Minibinder mutations against a Nocardia RelE family toxin

The target was a RelE family toxin from a type II toxin-antitoxin system of Nocardia, possibly a single domain of the full protein. Its site was a mostly helical surface with adjoining strand residues, where hydrophobic side chains lay among several arginines.

Target sequence: MKYRFEWDPAARRELRAIALADARRILLAITALGEDPYAPELDVRKLTGADELYRLLVGRFRVIYRVDNGILVILVVAVGWRRDIYRGL

Starting 90-residue minibinder: MKQKEFLEKMIEALEKKKKELSEENRELLDLFIEELRKLMEKDGEVTEDFFEFIFERISKISAYAKGGQLYFILYLAYLMVAQENEKENQ

Modelled complex:
């Protein structure tokens, strides 16, 4: 991979708690992120400009991460369910 | 399940995927599997510290790999066994 991954401990626990089929899809998307975190086919949105904080959508889940382009590291901060999916119910 | 069984199941899953890897990534996988076998020399309970240790080893060995396939295979094998362990405890 072009980028190396690090994970906050909370994000590690969150992924372990997600059903395997969803976790597999999340991991597949994350490996694509590691090849190119700016690839247009990835559902990515920048959350803050100065902090390189981003959100990747994978089905019903979101992955929150930072990108350090100086050392080519992606830090996964959080993985969780998209709560905004349920706001319209 | 206990640590020894956890590691045995990981090794089994990883050996099945080894042929899908490049020669360089197969060598890295073999090093990781050897590390797991050394950990099996003693047993213990599957705890959060155990999970953190295994995950850290996955991250370290994957840093030497080209492409994402080794990282994906290692992490997925870990998650598969971790989920099986959680079902046994429910």
């Amino acid at each position: 991979m072009k980028y190396r991954f690090e994970w906050d401990p909370a994000a590690r626990r969150e992924l372990r708690a997600i059903a395997l089929a969803d976790a597999r899809r999340i991991l597949l998307a994350i490996t694509a992120l590691g090849e190119d975190p700016y690839a247009p086919e990835l559902d990515v949105r920048k959350l803050t400009g100065a902090d390189e904080l981003y959100r990747l959508l994978v089905g019903r889940f979101r992955v929150i991460y930072r990108v350090d382009n100086g050392i080519l590291v992606i830090l996964v901060v959080a993985v969780g369910w998209r709560r905004d999916i349920y706001r319209g119910l | 399940m206990k640590q020894k069984e956890f590691l045995e199941k990981m090794i089994e899953a990883l050996e099945k995927k080894k042929k899908e890897l490049s020669e360089e990534n197969r060598e890295l996988l073999d090093l990781f599997i050897e590390e797991l076998r050394k950990l099996m020399e003693k047993d213990g309970e599957v705890t959060e510290d155990f999970f953190e240790f295994i995950f850290e080893r996955i991250s370290k060995i994957s840093a030497y790999a080209k492409g994402g396939q080794l990282y994906f295979i290692l992490y997925l094998a870990y998650l598969m066994v971790a989920q099986e362990n959680e079902k046994e405890n429910q």

All structures and binding outcomes here were computed, and none was measured. Every mutation was in the binder, and each variant was made from, and compared with, the current lead. Residues named with numbers up to 35 belong to the target, and those from 48 upward to the binder.

The starting design bound through its third and fourth helices in the model. On helix 3, Glu48 formed a salt bridge with target Arg16, Phe51 lay against the same arginine, and Phe55 met Trp7 and Arg12. On helix 4, Tyr71, Phe72, Tyr75 and Leu79 covered a largely hydrophobic stretch running from target Met1 and Phe5 to Leu15, Leu27 and Leu28.

1. The p.Ala65Leu variant was predicted to bind about as strongly as the starting design. Position 65 lay in the loop between helices 3 and 4, and leucine, like alanine, only grazed target Met1. Elsewhere, Glu56 gained a salt bridge to Arg12 and Tyr78 lost its hydrogen bond to Arg16. The larger side chain apparently found little to bury, and it was not kept.

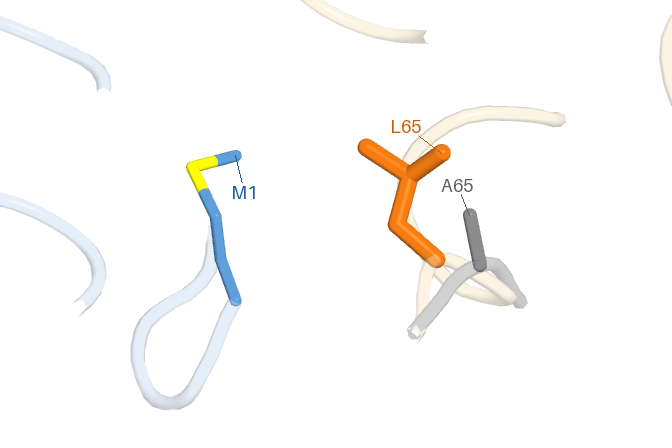
Binder p.Ala65Leu beside target Met1, with the old side chain in gray, the new one in orange and target residues in blue. Each close-up shows one of several predicted models, with close polar atoms joined by dashes; only those that persist from model to model count as bonds in the text.

2. For p.Ser59Phe, p.Gly67Tyr, p.Met80Ser and p.Ala82Tyr together, the predicted effect was highly unfavorable. The variant could not be placed reliably on the target. In the lead, Ser59 had brushed target Phe5, loop residue Gly67 had made a backbone hydrogen bond with Met1, and Met80 and Ala82 had rested on Leu20 and Arg16. Putting aromatic rings in place of small residues may have crowded the interface, but no single mutation could be blamed.

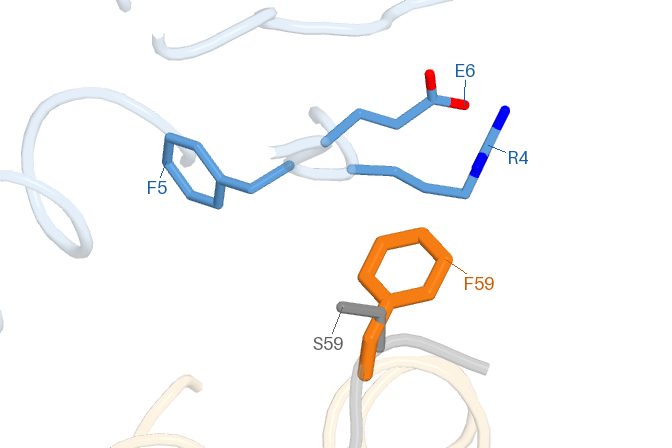
Binder p.Ser59Phe with target Arg4, Phe5 and Glu6.

3. The pair p.Glu48Gln and p.Tyr75Arg was expected to weaken binding greatly. No dependable complex emerged. The first mutation removed the charge that had paired with target Arg16. The second put a positive charge where Tyr75 had lain against Trp7, Leu15 and Leu27. Either could have hurt, since a hydrophobic patch flanked by arginines is a poor setting for another arginine.

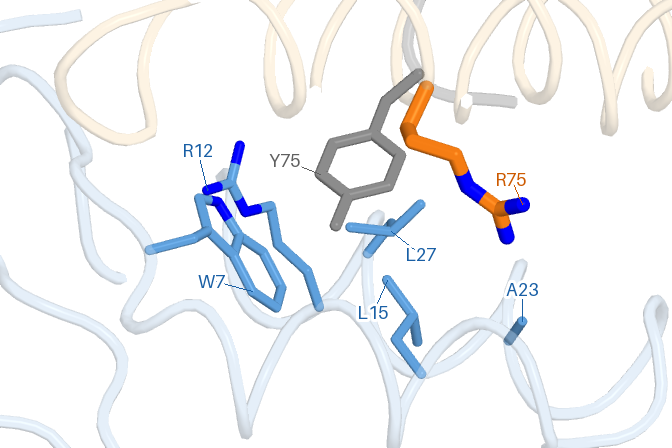
Binder p.Tyr75Arg among target Trp7, Arg12, Leu15, Ala23 and Leu27.

4. The variant with p.Leu76Met and p.Gln83Ser appeared, by prediction, to bind more strongly than the current lead. On helix 4, Leu76 had touched only target Arg24, whereas the longer, flexible methionine also reached Leu20 and Leu27. Ser83 gave up the glutamine's contact with Leu20 and its hydrogen bonds to the backbone of Arg16 and Ile18. Wider hydrophobic coverage by Met76 was a plausible cause, although the mutations were not tested separately. Both were carried forward in the new lead.

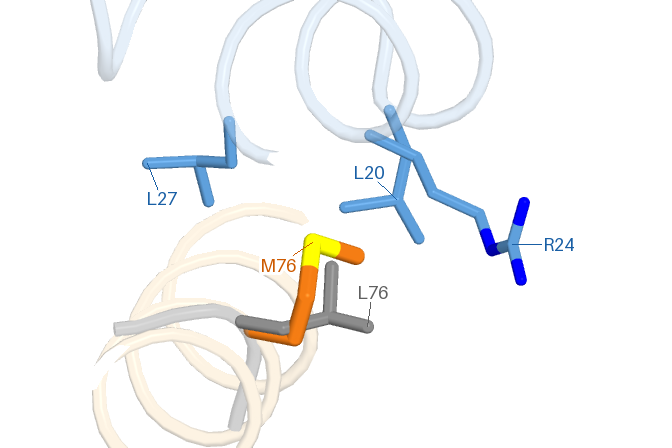
Binder p.Leu76Met with target Leu20, Arg24 and Leu27.

5. The computed effect of p.Glu48Gly, p.Glu52Gln, p.Phe55Leu and p.Tyr78Arg was strongly unfavorable. The binder's position on the target became uncertain. The set removed the Glu48 salt bridge to target Arg16, neutralized Glu52 near Arg12, and shrank the side chain lying on Trp7 and Arg12. It also put an arginine where Tyr78 had leaned on Arg16. This shift toward positive charge probably suited the basic surface badly.

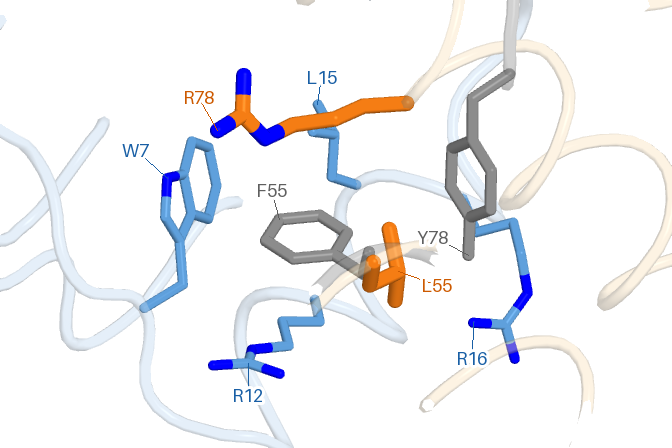
Binder p.Tyr78Arg and p.Phe55Leu, laid onto the earlier design's pose, with target Trp7, Arg12, Leu15 and Arg16.

6. Combining p.Phe51Trp and p.Gly67Val was predicted to weaken binding sharply. Trp51 still lay against target Arg16. Gly67 had been in light contact with Met1 and Glu35, and valine kept only the touch on Met1. Nearby, Tyr71 gained Leu27 but lost Thr31 and its hydrogen bond to Trp7. A branched residue may have strained a loop that relied on glycine's flexibility, though the bulkier ring at 51 could also have contributed.

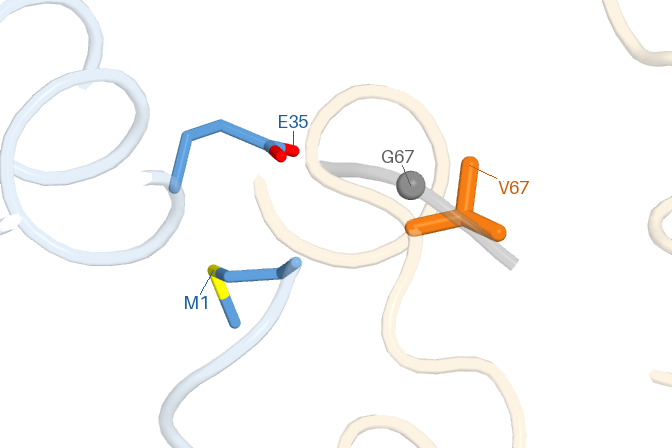
Binder p.Gly67Val near target Met1 and Glu35.

7. With p.Phe51Glu and p.Met80Trp, the variant seemed in the model to bind about as strongly as the current lead. Glu51 replaced ring packing on target Arg16 with a salt bridge, while Glu48 and Glu56 lost their bridges to Arg16 and Arg12. Trp80 only skimmed Leu20, which methionine had packed against. Glutamate appeared to be a workable alternative partner for the arginine, but the gains and losses roughly cancelled and the lead was unchanged.

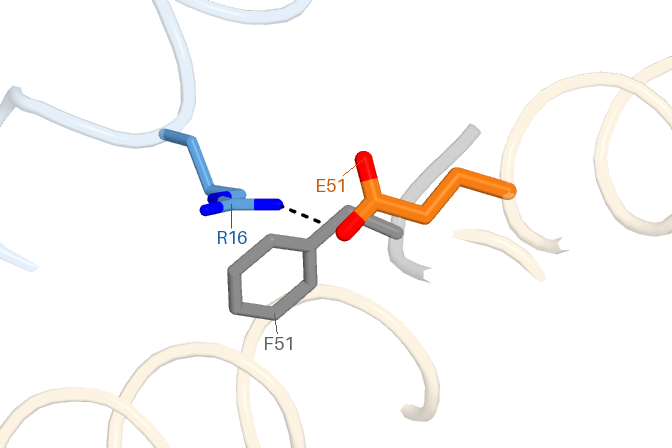
Binder p.Phe51Glu beside target Arg16.

8. For p.Gly68Asn, p.Tyr71Trp, p.Met76Asp and p.Leu79Glu, the prediction was very unfavorable. No convincing binding arrangement was found. Met76 and Leu79 had covered target Leu15, Leu20 and Leu27 between them, so acids there would have faced a costly burial despite the neighboring arginines. The other mutations added bulk at the start of helix 4, near Met1 and Thr31. Their separate effects were unknown.

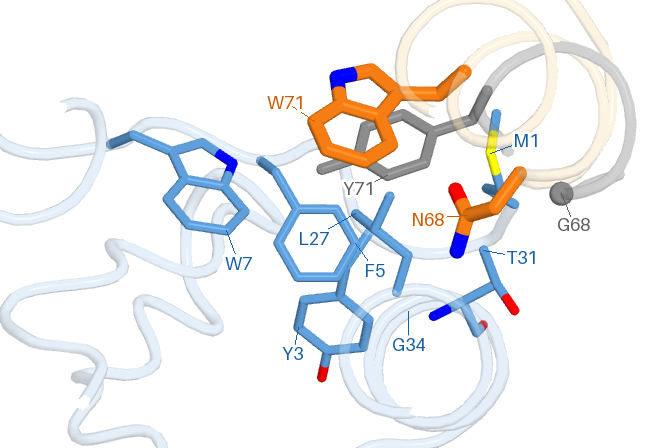
Binder p.Tyr71Trp and p.Gly68Asn, laid onto the earlier design's pose, with target Met1, Phe5, Trp7, Leu27 and Thr31 among the residues drawn.

9. The set p.Phe51Trp, p.Glu52Gln, p.Tyr78His and p.Met80Thr was expected to weaken binding. Trp51 and Thr80 kept the contacts with target Arg16 and Leu20, and Gln52 gained a hydrogen bond to Arg12. However, His78 no longer held Arg16, the Glu56 salt bridge to Arg12 disappeared, and Leu79 came off Leu27. A looser hold on the arginines may have outweighed the new hydrogen bond.

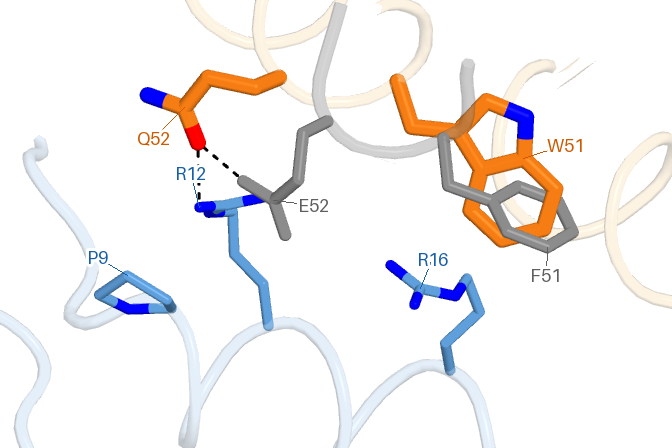
Binder p.Glu52Gln and p.Phe51Trp with target Pro9, Arg12 and Arg16.

10. The variant carrying p.Glu52Gln and p.Leu79Tyr was modelled as binding less strongly than the current lead. Gln52 again hydrogen-bonded to target Arg12. Tyr79 stayed on Arg16 but left Leu15 and Leu27 for Leu20 and Ala23, adding hydrogen bonds to the backbone of Ile18 and Leu20. Met76 lost Leu20. The new polar contacts did not yield a better design, perhaps because leucine fitted this recess better or because the charge at 52 mattered.

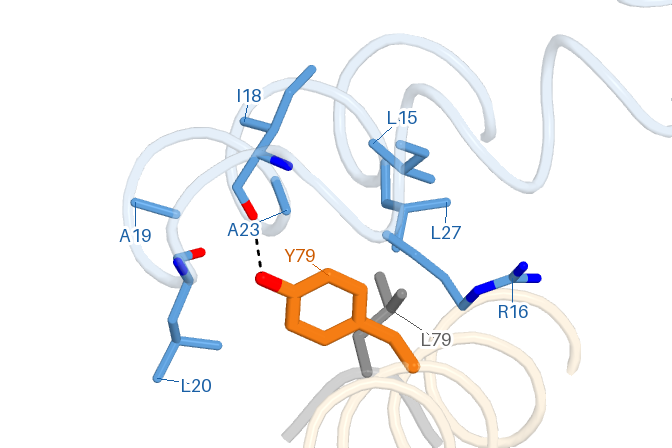
Binder p.Leu79Tyr with target Leu15, Arg16, Ile18, Leu20, Ala23 and Leu27.

11. For p.Met80Ile, essentially no effect on binding was predicted. Isoleucine rested on target Leu20 as methionine had, although neighboring Leu79 lost contact with Leu27. One hydrophobic side chain seemed to serve as well as the other, and Met80 remained in the lead.

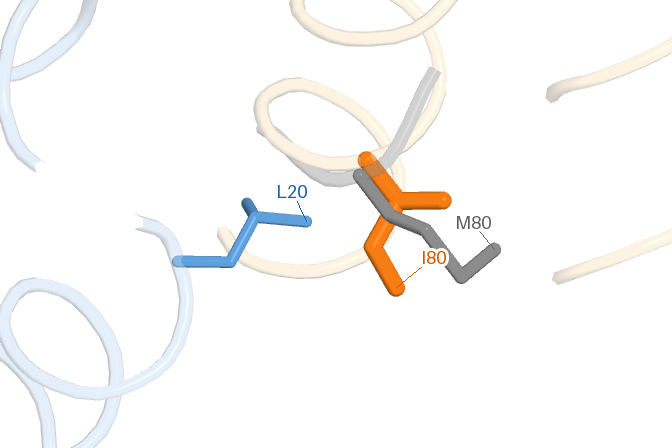
Binder p.Met80Ile against target Leu20.

12. The single mutation p.Phe51Gln was expected to weaken binding severely. Phenylalanine had packed against target Arg16, whereas glutamine made only glancing contact, and a new salt bridge from Glu52 to Arg16 did not compensate. An aromatic face can stack on an arginine, and a glutamate, as in variant 7, can pair with its charge. Glutamine offered neither, which probably explained the loss.

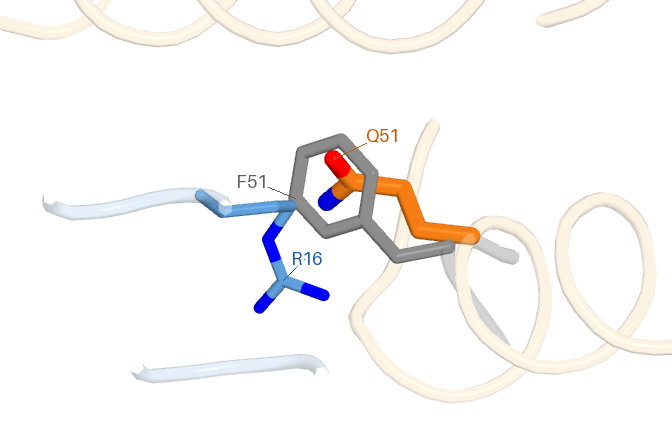
Binder p.Phe51Gln beside target Arg16.

13. The p.Met80Glu variant looked, by computation, about as strong a binder as the current lead. Glutamate still lay on target Leu20, and the other contacts held. Tolerance of a charge suggested that position 80 sat at the exposed rim of the interface. The mutation was not retained.

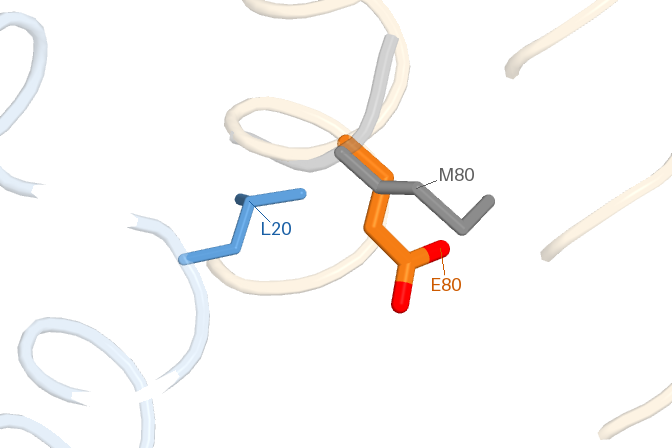
Binder p.Met80Glu against target Leu20.

14. The predicted effect of p.Ser59Ile was favorable. Like serine, the isoleucine on helix 3 made only slight contact with target Phe5. Around it, Tyr75 gained packing on Trp7 and Leu15, Tyr71 traded Ile30 for Leu27, and Leu79 lost Leu27. The contacts gave no clear explanation, though a larger hydrophobic residue may have helped to seat helices 3 and 4 together. This variant became the current lead.

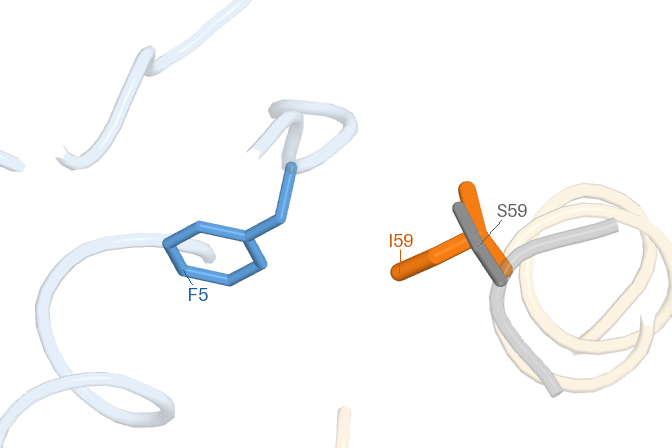
Binder p.Ser59Ile near target Phe5.

15. Together, p.Phe55Tyr and p.Leu79Met were predicted to weaken binding greatly. Tyr55 kept target Trp7 and Arg12, and Met79 kept Leu15 and Arg16. Elsewhere, Tyr78 gained a hydrogen bond to Arg16 and Tyr71 lost Leu27. These modest shifts did not account for so large a drop, but the result suggested that at least one of the two positions was sensitive even to conservative replacement.

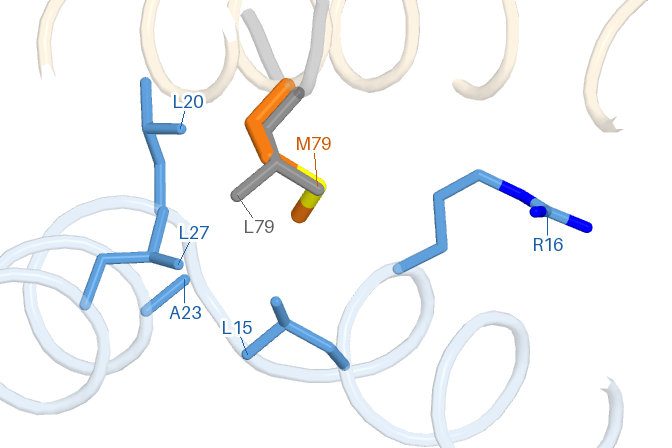
Binder p.Leu79Met with target Leu15, Arg16, Leu20, Ala23 and Leu27.

16. The variant with p.Ala63Glu, p.Tyr71Met, p.Tyr75Met and p.Met80Ala was modelled as binding more strongly than the current lead. Glu63 packed on target Arg4, which alanine had hardly reached, and brought a complementary charge without forming a salt bridge. Met71 kept Met1 and Phe5 but lost Leu27 and the hydrogen bond to Trp7. Met75 kept only Leu27, and Ala80 still touched Leu20. Ile59 now packed on Trp7, while Gly68 lost its backbone hydrogen bond to Glu35. Slimmer, flexible side chains may have let the helices settle better, but no mutation could be credited alone. All four entered the lead.

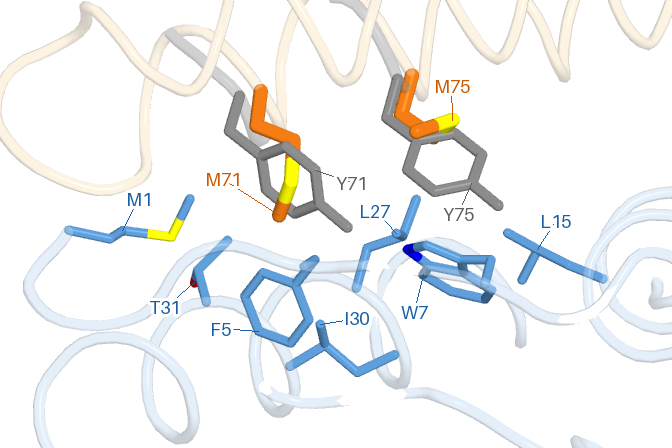
Binder p.Tyr71Met and p.Tyr75Met with target Met1, Phe5, Trp7, Leu15, Leu27, Ile30 and Thr31.

17. For p.Phe51Leu, p.Ile59Val, p.Lys66Thr and p.Ala82Met, the computed effect was unfavorable. Leu51 had no lasting contact with target Arg16, and the shorter Val59 only brushed Trp7 and Phe5. Thr66 remained marginal to Met1, and Met82 stayed on Arg16. Gains elsewhere, including a Glu52 salt bridge to Arg16, were not enough. The lost packing at 51 and 59 was the likeliest cause, in line with variants 12 and 14.

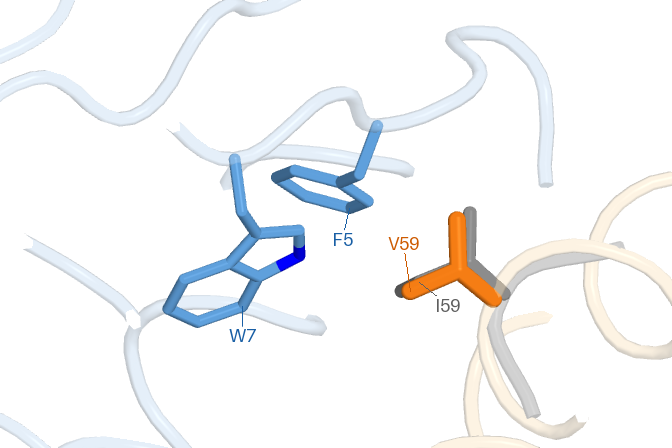
Binder p.Ile59Val with target Phe5 and Trp7.

The best design was variant 16, which carried p.Ser59Ile, p.Ala63Glu, p.Tyr71Met, p.Tyr75Met, p.Leu76Met, p.Met80Ala and p.Gln83Ser. Its interface was modelled with confidence, and it was predicted to bind far better than the starting design.

Final sequence: MKQKEFLEKMIEALEKKKKELSEENRELLDLFIEELRKLMEKDGEVTEDFFEFIFERIIKISEYAKGGQLMFILMMAYLAVASENEKENQ

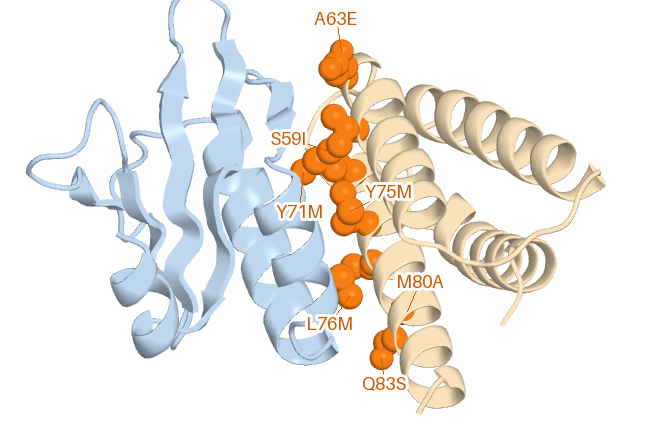
The whole final complex, with the target in pale blue, the binder in pale orange and side chains that differ from the start as orange spheres.

Overall, the predictions favored a binder with a hydrophobic center and acidic residues toward the target's arginines. On helix 4, methionines at 71, 75 and 76, together with Phe72 and Leu79, covered target Met1, Phe5, Leu15, Leu20, Leu27 and Leu28. On helix 3, Phe55 and Ile59 met Trp7. Target Arg16 was held by Phe51, Tyr78 and the charge of Glu48, while Glu52 and Glu56 paired with Arg12 and Glu63 lay against Arg4. Positions 65 and 80 appeared tolerant.

The clearest thing to avoid was a residue at 51 that neither packed on Arg16 nor paired with its charge. On the weaker evidence of combined mutations, the predictions also disfavored charges at 75, 76 or 79, removal of the acids at 48 and 52, larger residues in place of Gly67, and replacement of Phe55 or Leu79.